User: A phenylalanine on a helix, with an isoleucine on a strand nearby, marks this nanobody's site on TsaE, a tRNA threonylcarbamoyladenosine biosynthesis protein from Methylacidiphilum.

The target sequence is: MNSEVSIISRSPKETIEFGKSLVQDARGGEVFALIGELGAGKTQIVKGAAIALGIEAEVTSPTFNIVHCYEAKNKTLYHIDLYRIEKLEGSLRLYIEEILHSKEICFIEWPGSIEQLLPPWTQYWQISIISENERKIIRLR

The starting nanobody is: QLQLVESGGGLVQAGGSMRLSCAASRNIASTLMGWHRQAPGKQRELVAKIYLSSTEYADSVKGRFTISRDNTKNTVYLQMNSLKVEDTAVYYCAAYVGGGAEIYWGQGTQVTVSS

Backbone model:
């Protein structure tokens, strides 16, 4: 656990700002795995990243659709939520593997047992609830 | 590319104060910034970090050191009070971009605390 790369967020707005910072100077191909309880702020991080990339569509959790794809001029953001997926198989596995290696920016909520599919350059972030308005956001690897 | 330039180091007597500056070549308002130090023969250690409204300090400097920034000057500061001989080190400014995918370092500034 690398405590040097961690922050405390004191509001949903600051959690969104953190998401913006993750994609600052992004070159494409970055993968972010987000780990945390329901309501910890994972989707707010993705919202921040989308704003920084110039995406105007509202970011919502893809819990039921599994994958949301957002586009702005010359940039694509994938938002994947594996909460409902126990084992990734078949055509969905192939699709997600293609996304993970696509040179686009990808955020994954609930990465679960698919760690073996994630590229070696994946950043893992844990979001922990400290209090009603505070979150600890720490890079695990 | 992000360039960081530290200044303000030098010789100071124990119990004294000193302020370090780190000038960045671009906007750092939403960038995680840190001060690190490396004493001779030791590993580099985090001293203080700042992100938006939050600051964090190593236990060895709490209550004596204050990290701050002036976003209009793209500059981060480290105010060091009640200096001790064990604070002698080269102090480095760091910027963590893309969640630490890129870490930019300054060249360092020497702080020497004499008894």
């Amino acid at each position: 656990m690398n405590s040097e790369v961690s922050i405390i967020s004191r509001s949903p707005k600051e959690t969104i700002e953190f998401g913006k910072s993750l994609v600052q100077d992004a070159r494409g191909g970055e993968v972010f795995a987000l780990i945390g309880e329901l309501g910890a702020g994972k989707t707010q991080i993705v919202k921040g990243a989308a704003i920084a990339l110039g995406i105007e569509a509202e970011v919502t959790s893809p819990t039921f659709n599994i994958v949301h794809c957002y586009e702005a001029k010359n940039k694509t953001l994938y938002h994947i939520d594996l909460y409902r997926i126990e084992k990734l198989e078949g055509s969905l596995r192939l699709y997600i593997e293609e996304i993970l290696h696509s040179k686009e920016i990808c955020f994954i909520e609930w990465p679960g047992s698919i760690e073996q599919l994630l590229p070696p350059w994946t950043q893992y972030w844990q979001i922990s609830i400290i209090s009603e308005n505070e979150r600890k956001i720490i890079r695990l690897r | 590319q992000l360039q960081l330039v530290e200044s303000g180091g030098g010789l100071v007597q124990a119990g004294g104060s000193m302020r370090l500056s780190c000038a960045a070549s671009r906007n750092i308002a939403s960038t995680l910034m840190g001060w690190h130090r490396q004493a001779p023969g030791k590993q580099r250690e985090l001293v203080a970090k700042i992100y938006l409204s939050s600051t964090e300090y190593a236990d060895s400097v709490k209550g004596r050191f204050t990290i701050s920034r002036d976003n209009t000057k793209n500059t981060v500061y480290l105010q060091m009070n009640s200096l001790k001989v064990e604070d002698t080190a080269v102090y480095y400014c760091a910027a963590y971009v893309g969640g630490g995918a890129e870490i930019y370092w300054g060249q360092g500034t020497q702080v020497t605390v004499s008894s």

How do they meet?

Reply: Every structure and outcome here comes from prediction, and none has been measured. Numbering runs sequentially along each chain, without an antibody scheme. The binder's Tyr51 rests on those two target residues, Phe18 and Ile7. Around them, CDR1 reaches the target's Glu17 and Asp25, CDR2 its Arg10 and Glu14, and CDR3 its Val5, Asp25, Arg27, Gln123 and Arg139. Each trial mutates the binder and is compared with the baseline, the best design so far.

User: What does p.Tyr51Phe do in CDR2?

Reply: It scores above the start and becomes the baseline. Tyrosine's hydrogen bond to the backbone of target Phe18 goes, but the ring stays against Ile7 and Phe18 and adds Glu17 and Ser21. The binder's Thr31 and Val97 also pick up target Gln24. This greasy patch probably suits a ring with no polar hydroxyl to accommodate.

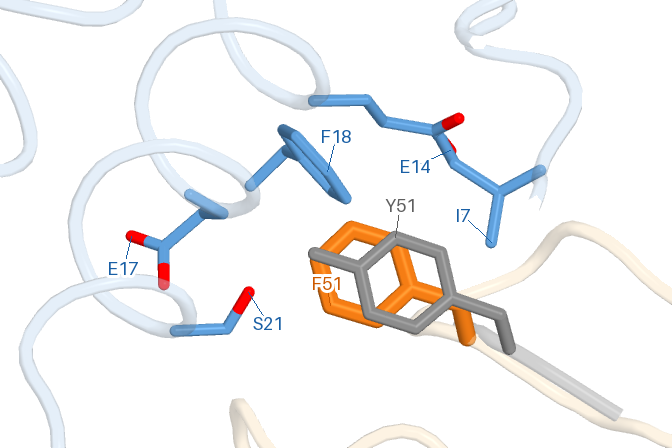
The p.Tyr51Phe site, with the old side chain gray, the new one orange, and target residues including Ile7 and Phe18 blue. These views use one predicted model apiece and draw its polar contacts as dashes; the text follows the consensus of the predictions, so the two can differ.

User: And p.Val97Asp, in CDR3?

Reply: That scores far below the baseline. Valine lies against the target's Gln24 and Asp25, whereas with aspartate the nanobody cannot be placed reliably. Repulsion from Asp25 is plausible, though there are no dependable new contacts to confirm it.

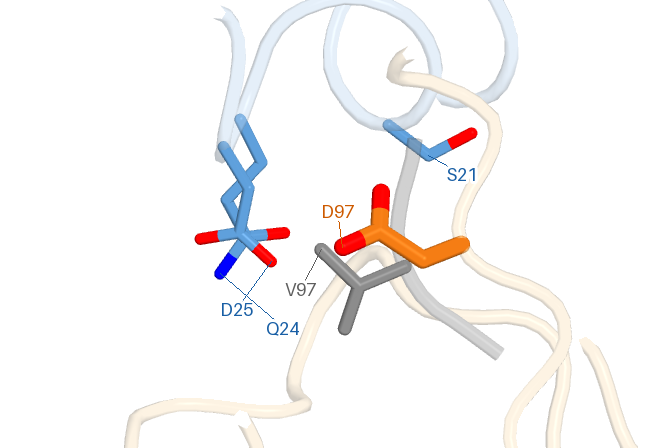
The p.Val97Asp mutation beside target Ser21, Gln24 and Asp25.

User: How does p.Thr31Ser fare in CDR1?

Reply: Serine scores below the baseline. Both side chains hydrogen-bond to target Gln24, so the contacts do not explain the drop. Threonine's extra methyl group may help hold its hydroxyl in position.

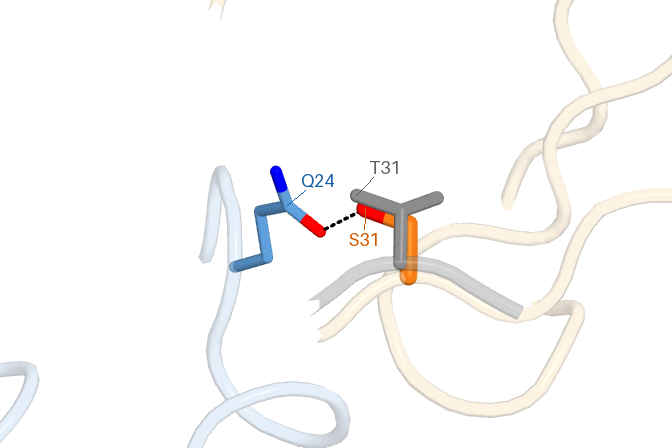
The p.Thr31Ser mutation with target Gln24.

User: What about p.Gly100Leu in CDR3?

Reply: This trial scores far below the baseline. Glycine only grazes the target's Val5 and Arg139, and the leucine variant yields no trustworthy arrangement of the complex. Glycine allows backbone angles that other residues resist, and the loop may depend on that freedom.

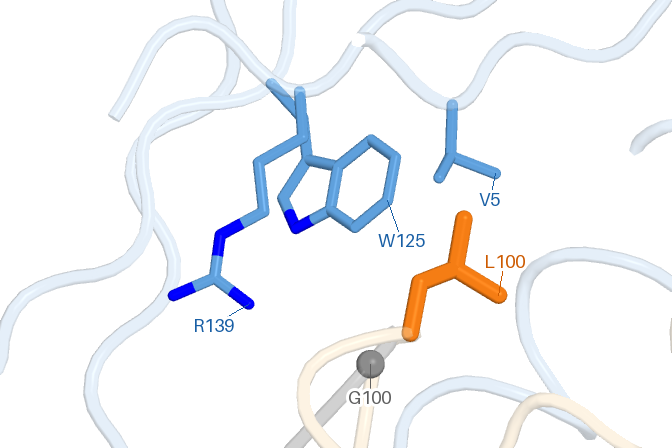
The p.Gly100Leu mutation near target Val5, Trp125 and Arg139.

User: And p.Gly100Trp at the same position?

Reply: It scores below the baseline. Tryptophan reaches much further than glycine, touching the target's Val5, Ser6, Ile7, Phe18 and Trp125. However, binder Val97 leaves target Gln24 and Asp25, and binder Lys49 loses its hydrogen bond to the backbone of target Ser3. The new packing may partly repay the cost of replacing glycine, which would explain why the smaller leucine falls further.

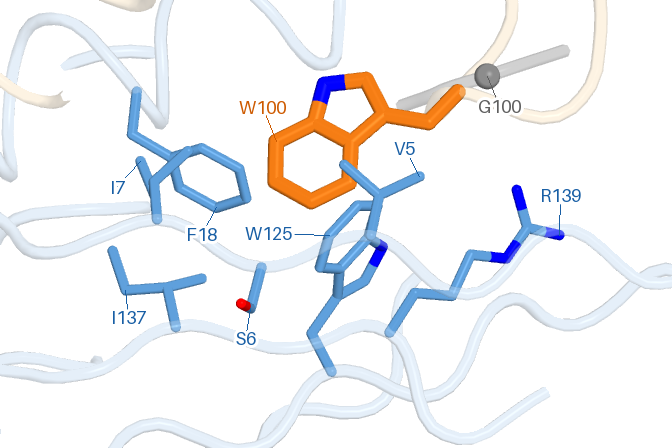
The p.Gly100Trp mutation among target residues including Val5, Ile7, Phe18 and Trp125.

User: What happens next door with p.Gly99Tyr?

Reply: The variant scores far below the baseline. Glycine's backbone hydrogen-bonds to target Arg139, while the tyrosine model is too uncertain for its contacts to be read. A bulky ring may be incompatible with the loop's original shape.

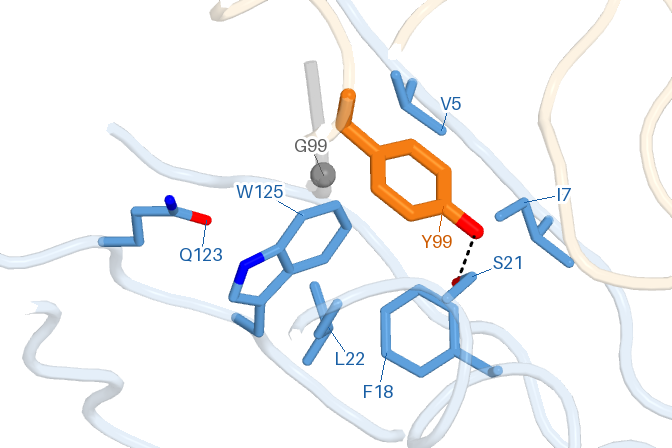
The p.Gly99Tyr mutation with target residues including Phe18, Leu22, Gln123 and Trp125.

User: How does p.Gly99Leu compare?

Reply: It also scores far below the baseline. Leucine trades the bond to target Arg139 for packing against Ile7, Phe18, Ser21, Leu22 and Trp125. Binder Ser30 gains a bond to target Ser21, but the binder's Leu32, Lys49 and Gly98 lose their links to target Val5, Ser3 and Gln123, respectively. Burying a side chain here seems to displace the surrounding interface.

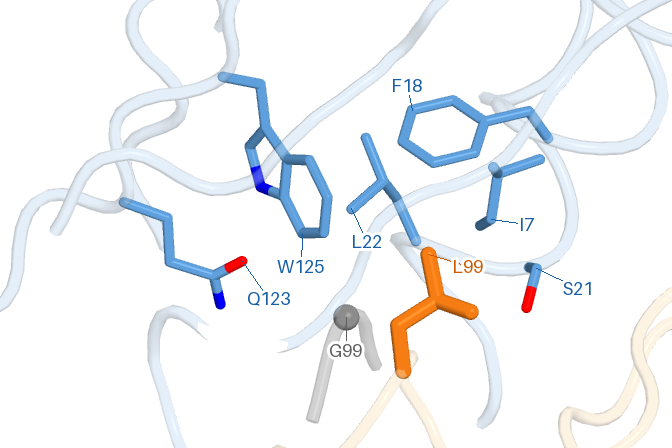
The p.Gly99Leu mutation among target residues including Ile7, Phe18, Leu22 and Trp125.

User: What does p.Asn27Arg do in CDR1?

Reply: It scores about level with the baseline, so asparagine stays. Either residue merely brushes target Gln24, and the added positive charge finds no partner.

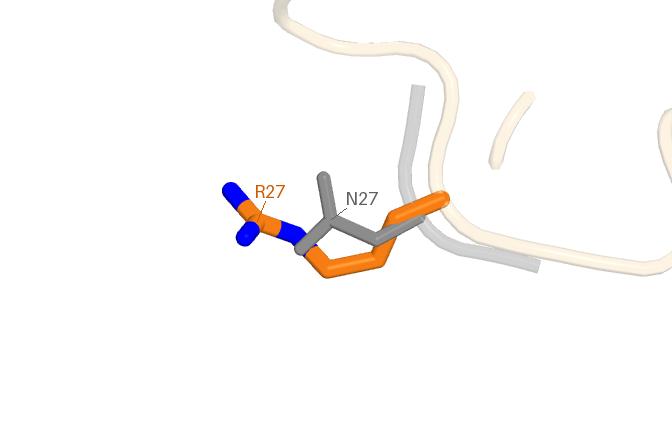
The p.Asn27Arg mutation, with no target residue close enough to draw.

User: And p.Gly98Thr in CDR3?

Reply: This scores much the same as the baseline and is not kept. Threonine retains glycine's backbone bond to target Gln123, adds hydrogen bonds to the Gln24 backbone, and touches Ala26 and Glu30. Elsewhere, the binder's Ser54, Glu102 and Tyr104 gain contacts with target Ile7, Arg27 and Asp25, respectively. Extra contacts do not necessarily strengthen predicted binding.

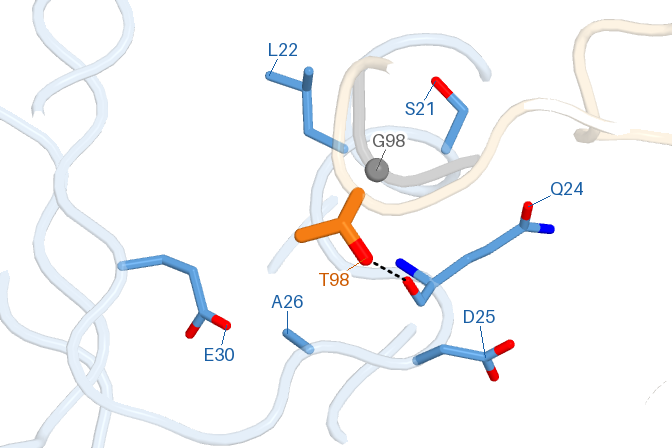
The p.Gly98Thr mutation near target residues including Gln24, Ala26 and Glu30.

User: What about p.Glu102His, further along CDR3?

Reply: Histidine scores above the baseline and is carried forward. The glutamate, although paired with target Arg27 in the starting design, has no steady partner in the baseline. Histidine hydrogen-bonds to the backbone of target Asp25, and binder Tyr104 gains a bond to Asp25 too. Removing a negative charge near that aspartate may also help.

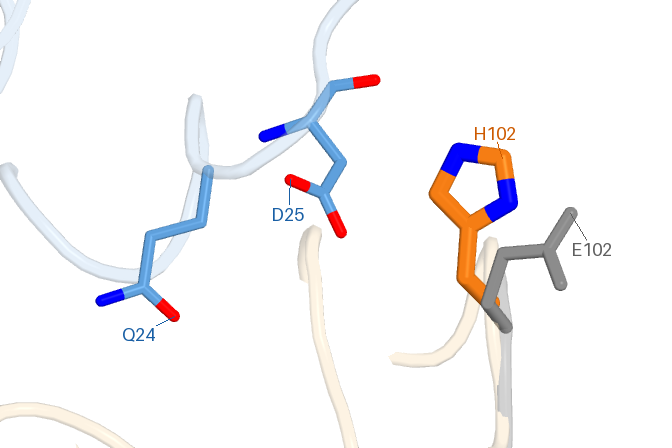
The p.Glu102His mutation beside target Gln24 and Asp25.

User: How does p.Phe51Glu fare in CDR2?

Reply: It scores far below the baseline. Phenylalanine covers the target's Ile7, Glu17 and Phe18, while glutamate keeps only Ile7. Binder Leu32 loses target Ile7, and binder Lys49 loses the backbone of target Ser3 and Ser6. New contacts from the binder's Leu52 and Ser53 do not compensate. Together with the tyrosine result, this suggests a preference for a nonpolar ring, with charge especially costly.

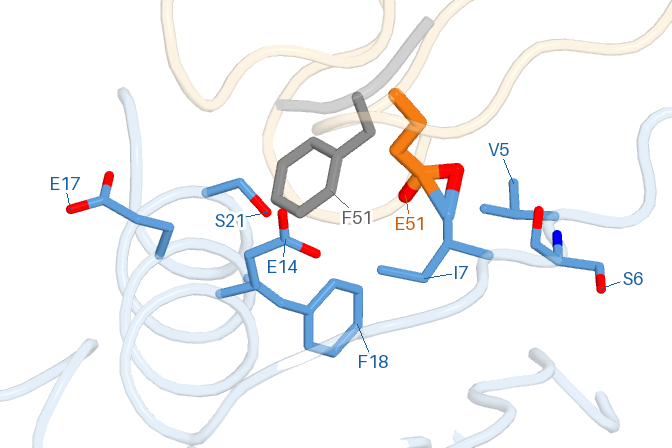
The p.Phe51Glu mutation among target residues including Ile7, Glu17 and Phe18.

User: And p.Leu32Phe in CDR1?

Reply: That mutation scores below the baseline. The ring keeps leucine's contacts with target Val5 and Ile7 and adds Phe18 and Ser21, while the binder's Ser30, Phe51 and Ser53 also gain contacts. Yet binder Lys49 loses its bond to the backbone of target Ser6, and binder Val97 comes off target Asp25. The larger residue may shift how the nanobody sits.

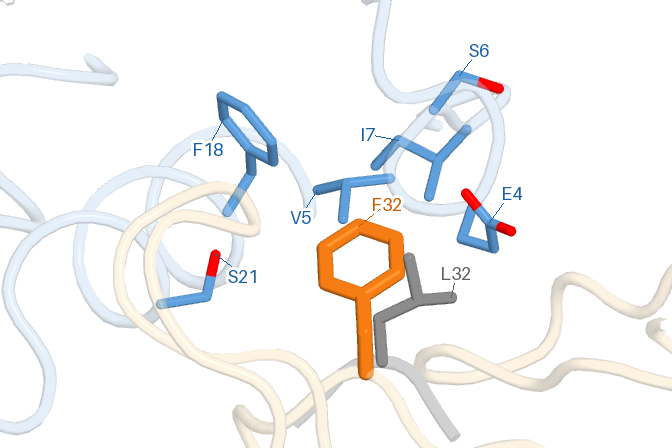
The p.Leu32Phe mutation with target residues including Val5, Ile7, Phe18 and Ser21.

User: What comes of p.Tyr96Met in CDR3?

Reply: The two versions score about level, and tyrosine stays. Its ring lies against the target's Glu4 and Val5, which methionine only skims. The binder's framework residue Leu46 gains contact with Glu4, perhaps offsetting the loss.

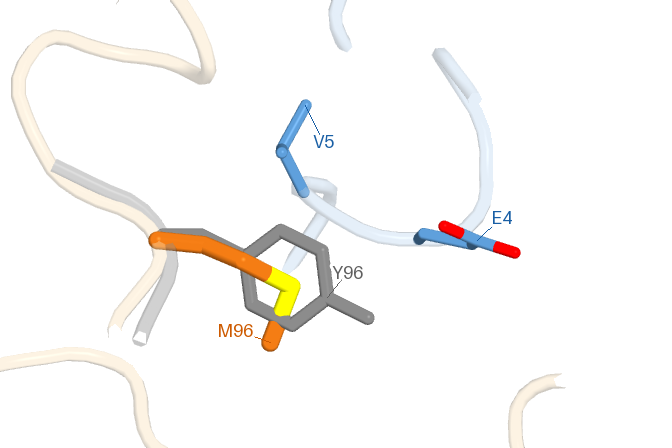
The p.Tyr96Met mutation beside target Glu4 and Val5.

User: What about p.Gly98Met in the same loop?

Reply: Methionine scores below the baseline. The bond to target Gln123 survives, but the backbone pairing moves from Ser21 to Gln24, and the side chain meets Asp25 and Ala26. Although the binder's Phe51 and Ser53 gain contacts, its Leu32 leaves target Ile7 and its Lys49 releases target Ser3 and Ser6. Since threonine is tolerated in the earlier baseline, there may be room for a short side chain but not a long one.

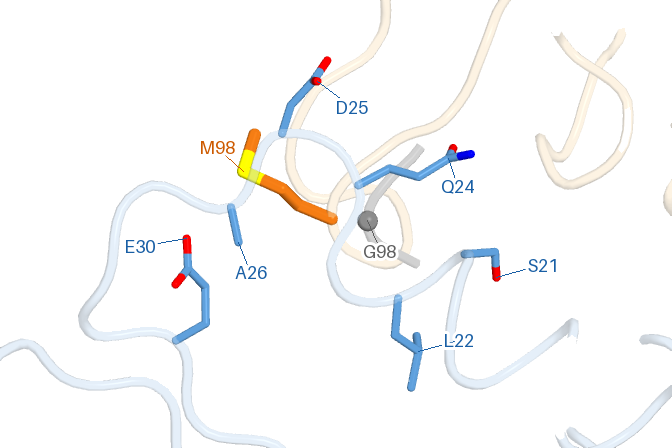
The p.Gly98Met mutation near target residues including Ser21, Gln24, Asp25 and Ala26.

User: And p.Val97Gly?

Reply: It scores below the baseline. Valine's packing against target Gln24 and Asp25 dwindles to a faint touch on Gln24. No other contacts change, which suggests that the side chain itself is useful.

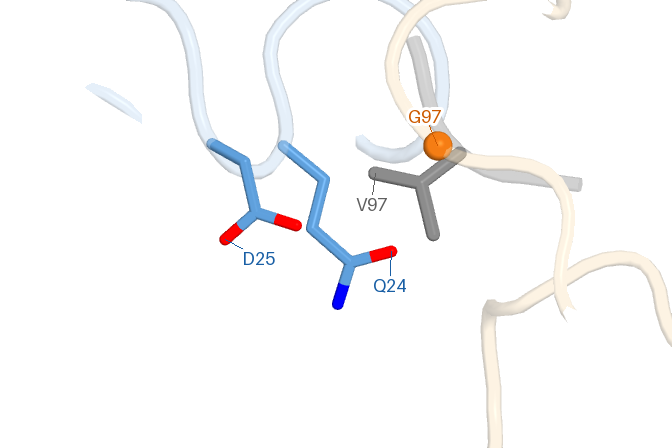
The p.Val97Gly mutation with target Gln24 and Asp25.

User: How does p.Leu52His do in CDR2?

Reply: This trial scores roughly even with the baseline and is not carried forward. Histidine rests against the target's Glu14 and Glu17 just as leucine does, so a more polar residue of similar bulk brings no evident advantage beside these acids.

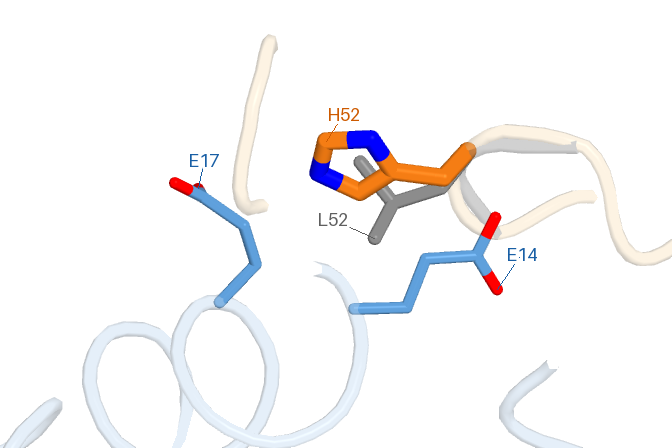
The p.Leu52His mutation beside target Glu14 and Glu17.

User: What does p.Val97Tyr do in CDR3?

Reply: Tyrosine scores far below the baseline. Like valine, it lies against target Gln24 and Asp25. Binder Ser54 gains packing with target Ile8, but binder Lys49 loses its bond to target Ser6, and binder Tyr96 leaves target Val5. With aspartate and glycine also falling short, this position appears to favor a compact, nonpolar side chain.

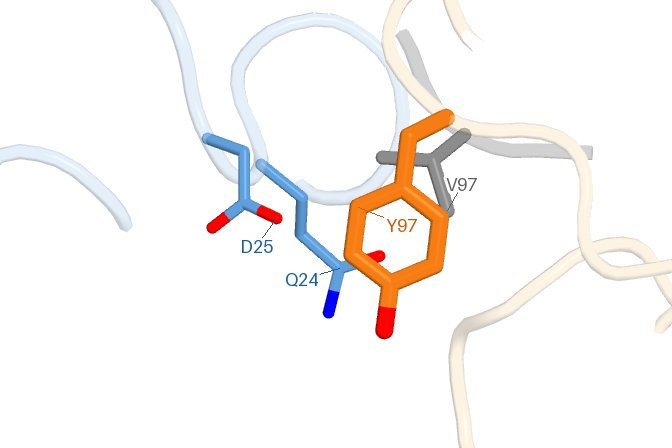
The p.Val97Tyr mutation near target Gln24 and Asp25.

User: And p.Leu52Gly in CDR2?

Reply: Glycine scores above the baseline and is kept. It gives up leucine's packing against target Glu14 and Glu17, retaining only a light touch on Glu14, while binder Ser54 gains packing with target Ile8. Removing the bulk that leucine and histidine share may let CDR2 settle more comfortably, though the contacts alone do not establish that.

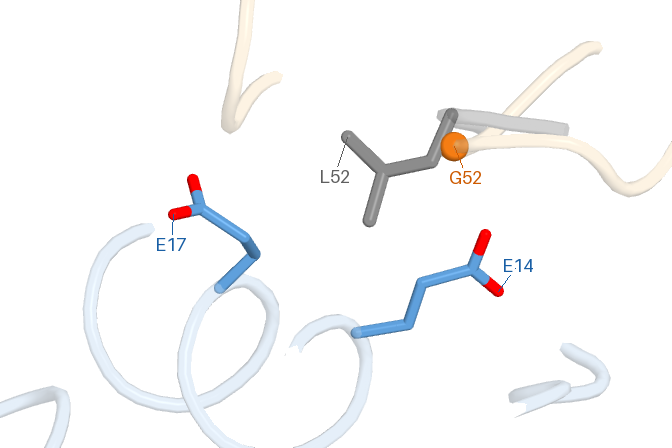
The p.Leu52Gly mutation with target Glu14 and Glu17.

User: Which design ranks highest overall?

Reply: The one combining p.Tyr51Phe, p.Leu52Gly and p.Glu102His. It scores far above the start, and its interface is predicted with confidence.

Its sequence is: QLQLVESGGGLVQAGGSMRLSCAASRNIASTLMGWHRQAPGKQRELVAKIFGSSTEYADSVKGRFTISRDNTKNTVYLQMNSLKVEDTAVYYCAAYVGGGAHIYWGQGTQVTVSS

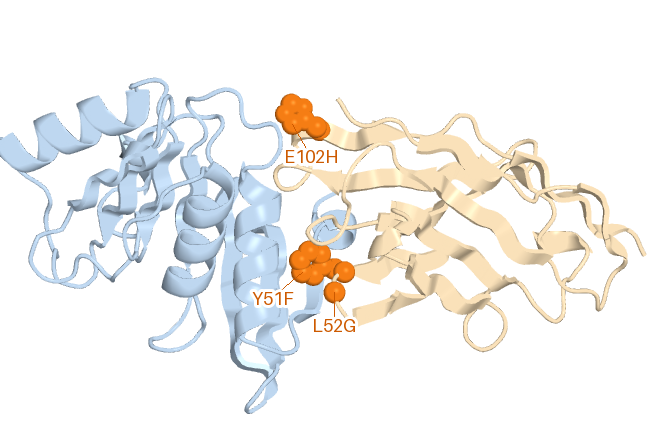
The whole final complex, with the target pale blue, the binder pale orange, and side chains that differ from the start as orange spheres.

User: What does this target want from a binder?

Reply: The predictions favor a closely fitted nonpolar center: on the binder, phenylalanine at 51 over target Ile7 and Phe18, and leucine at 32 against target Val5 and Ile7. Around the target's Gln24 and Asp25, they favor the binder's compact Val97, with Thr31 and His102 supplying hydrogen bonds. They also prefer glycine at binder positions 52, 99 and 100, probably for room or loop shape.

Polar contacts complete the modelled interface. Binder Lys49 holds the backbone of target Ser3, Glu4 and Ser6, binder Arg26 pairs with target Asp25, and the binder's Ser30, Ser53 and Ser54 bond to target Glu17, Glu14 and Arg10, respectively. No trial mutates these residues, though several lower-scoring variants lose Lys49 bonds. Binder positions 27 and 96 tolerate the replacements tried, and 98 accepts threonine.

The predictions disfavor a negative charge at binder position 51 or 97, trimming 31 or 97, an aromatic ring at 32 or 97, and bulky side chains at 98 through 100, even when those add contacts of their own.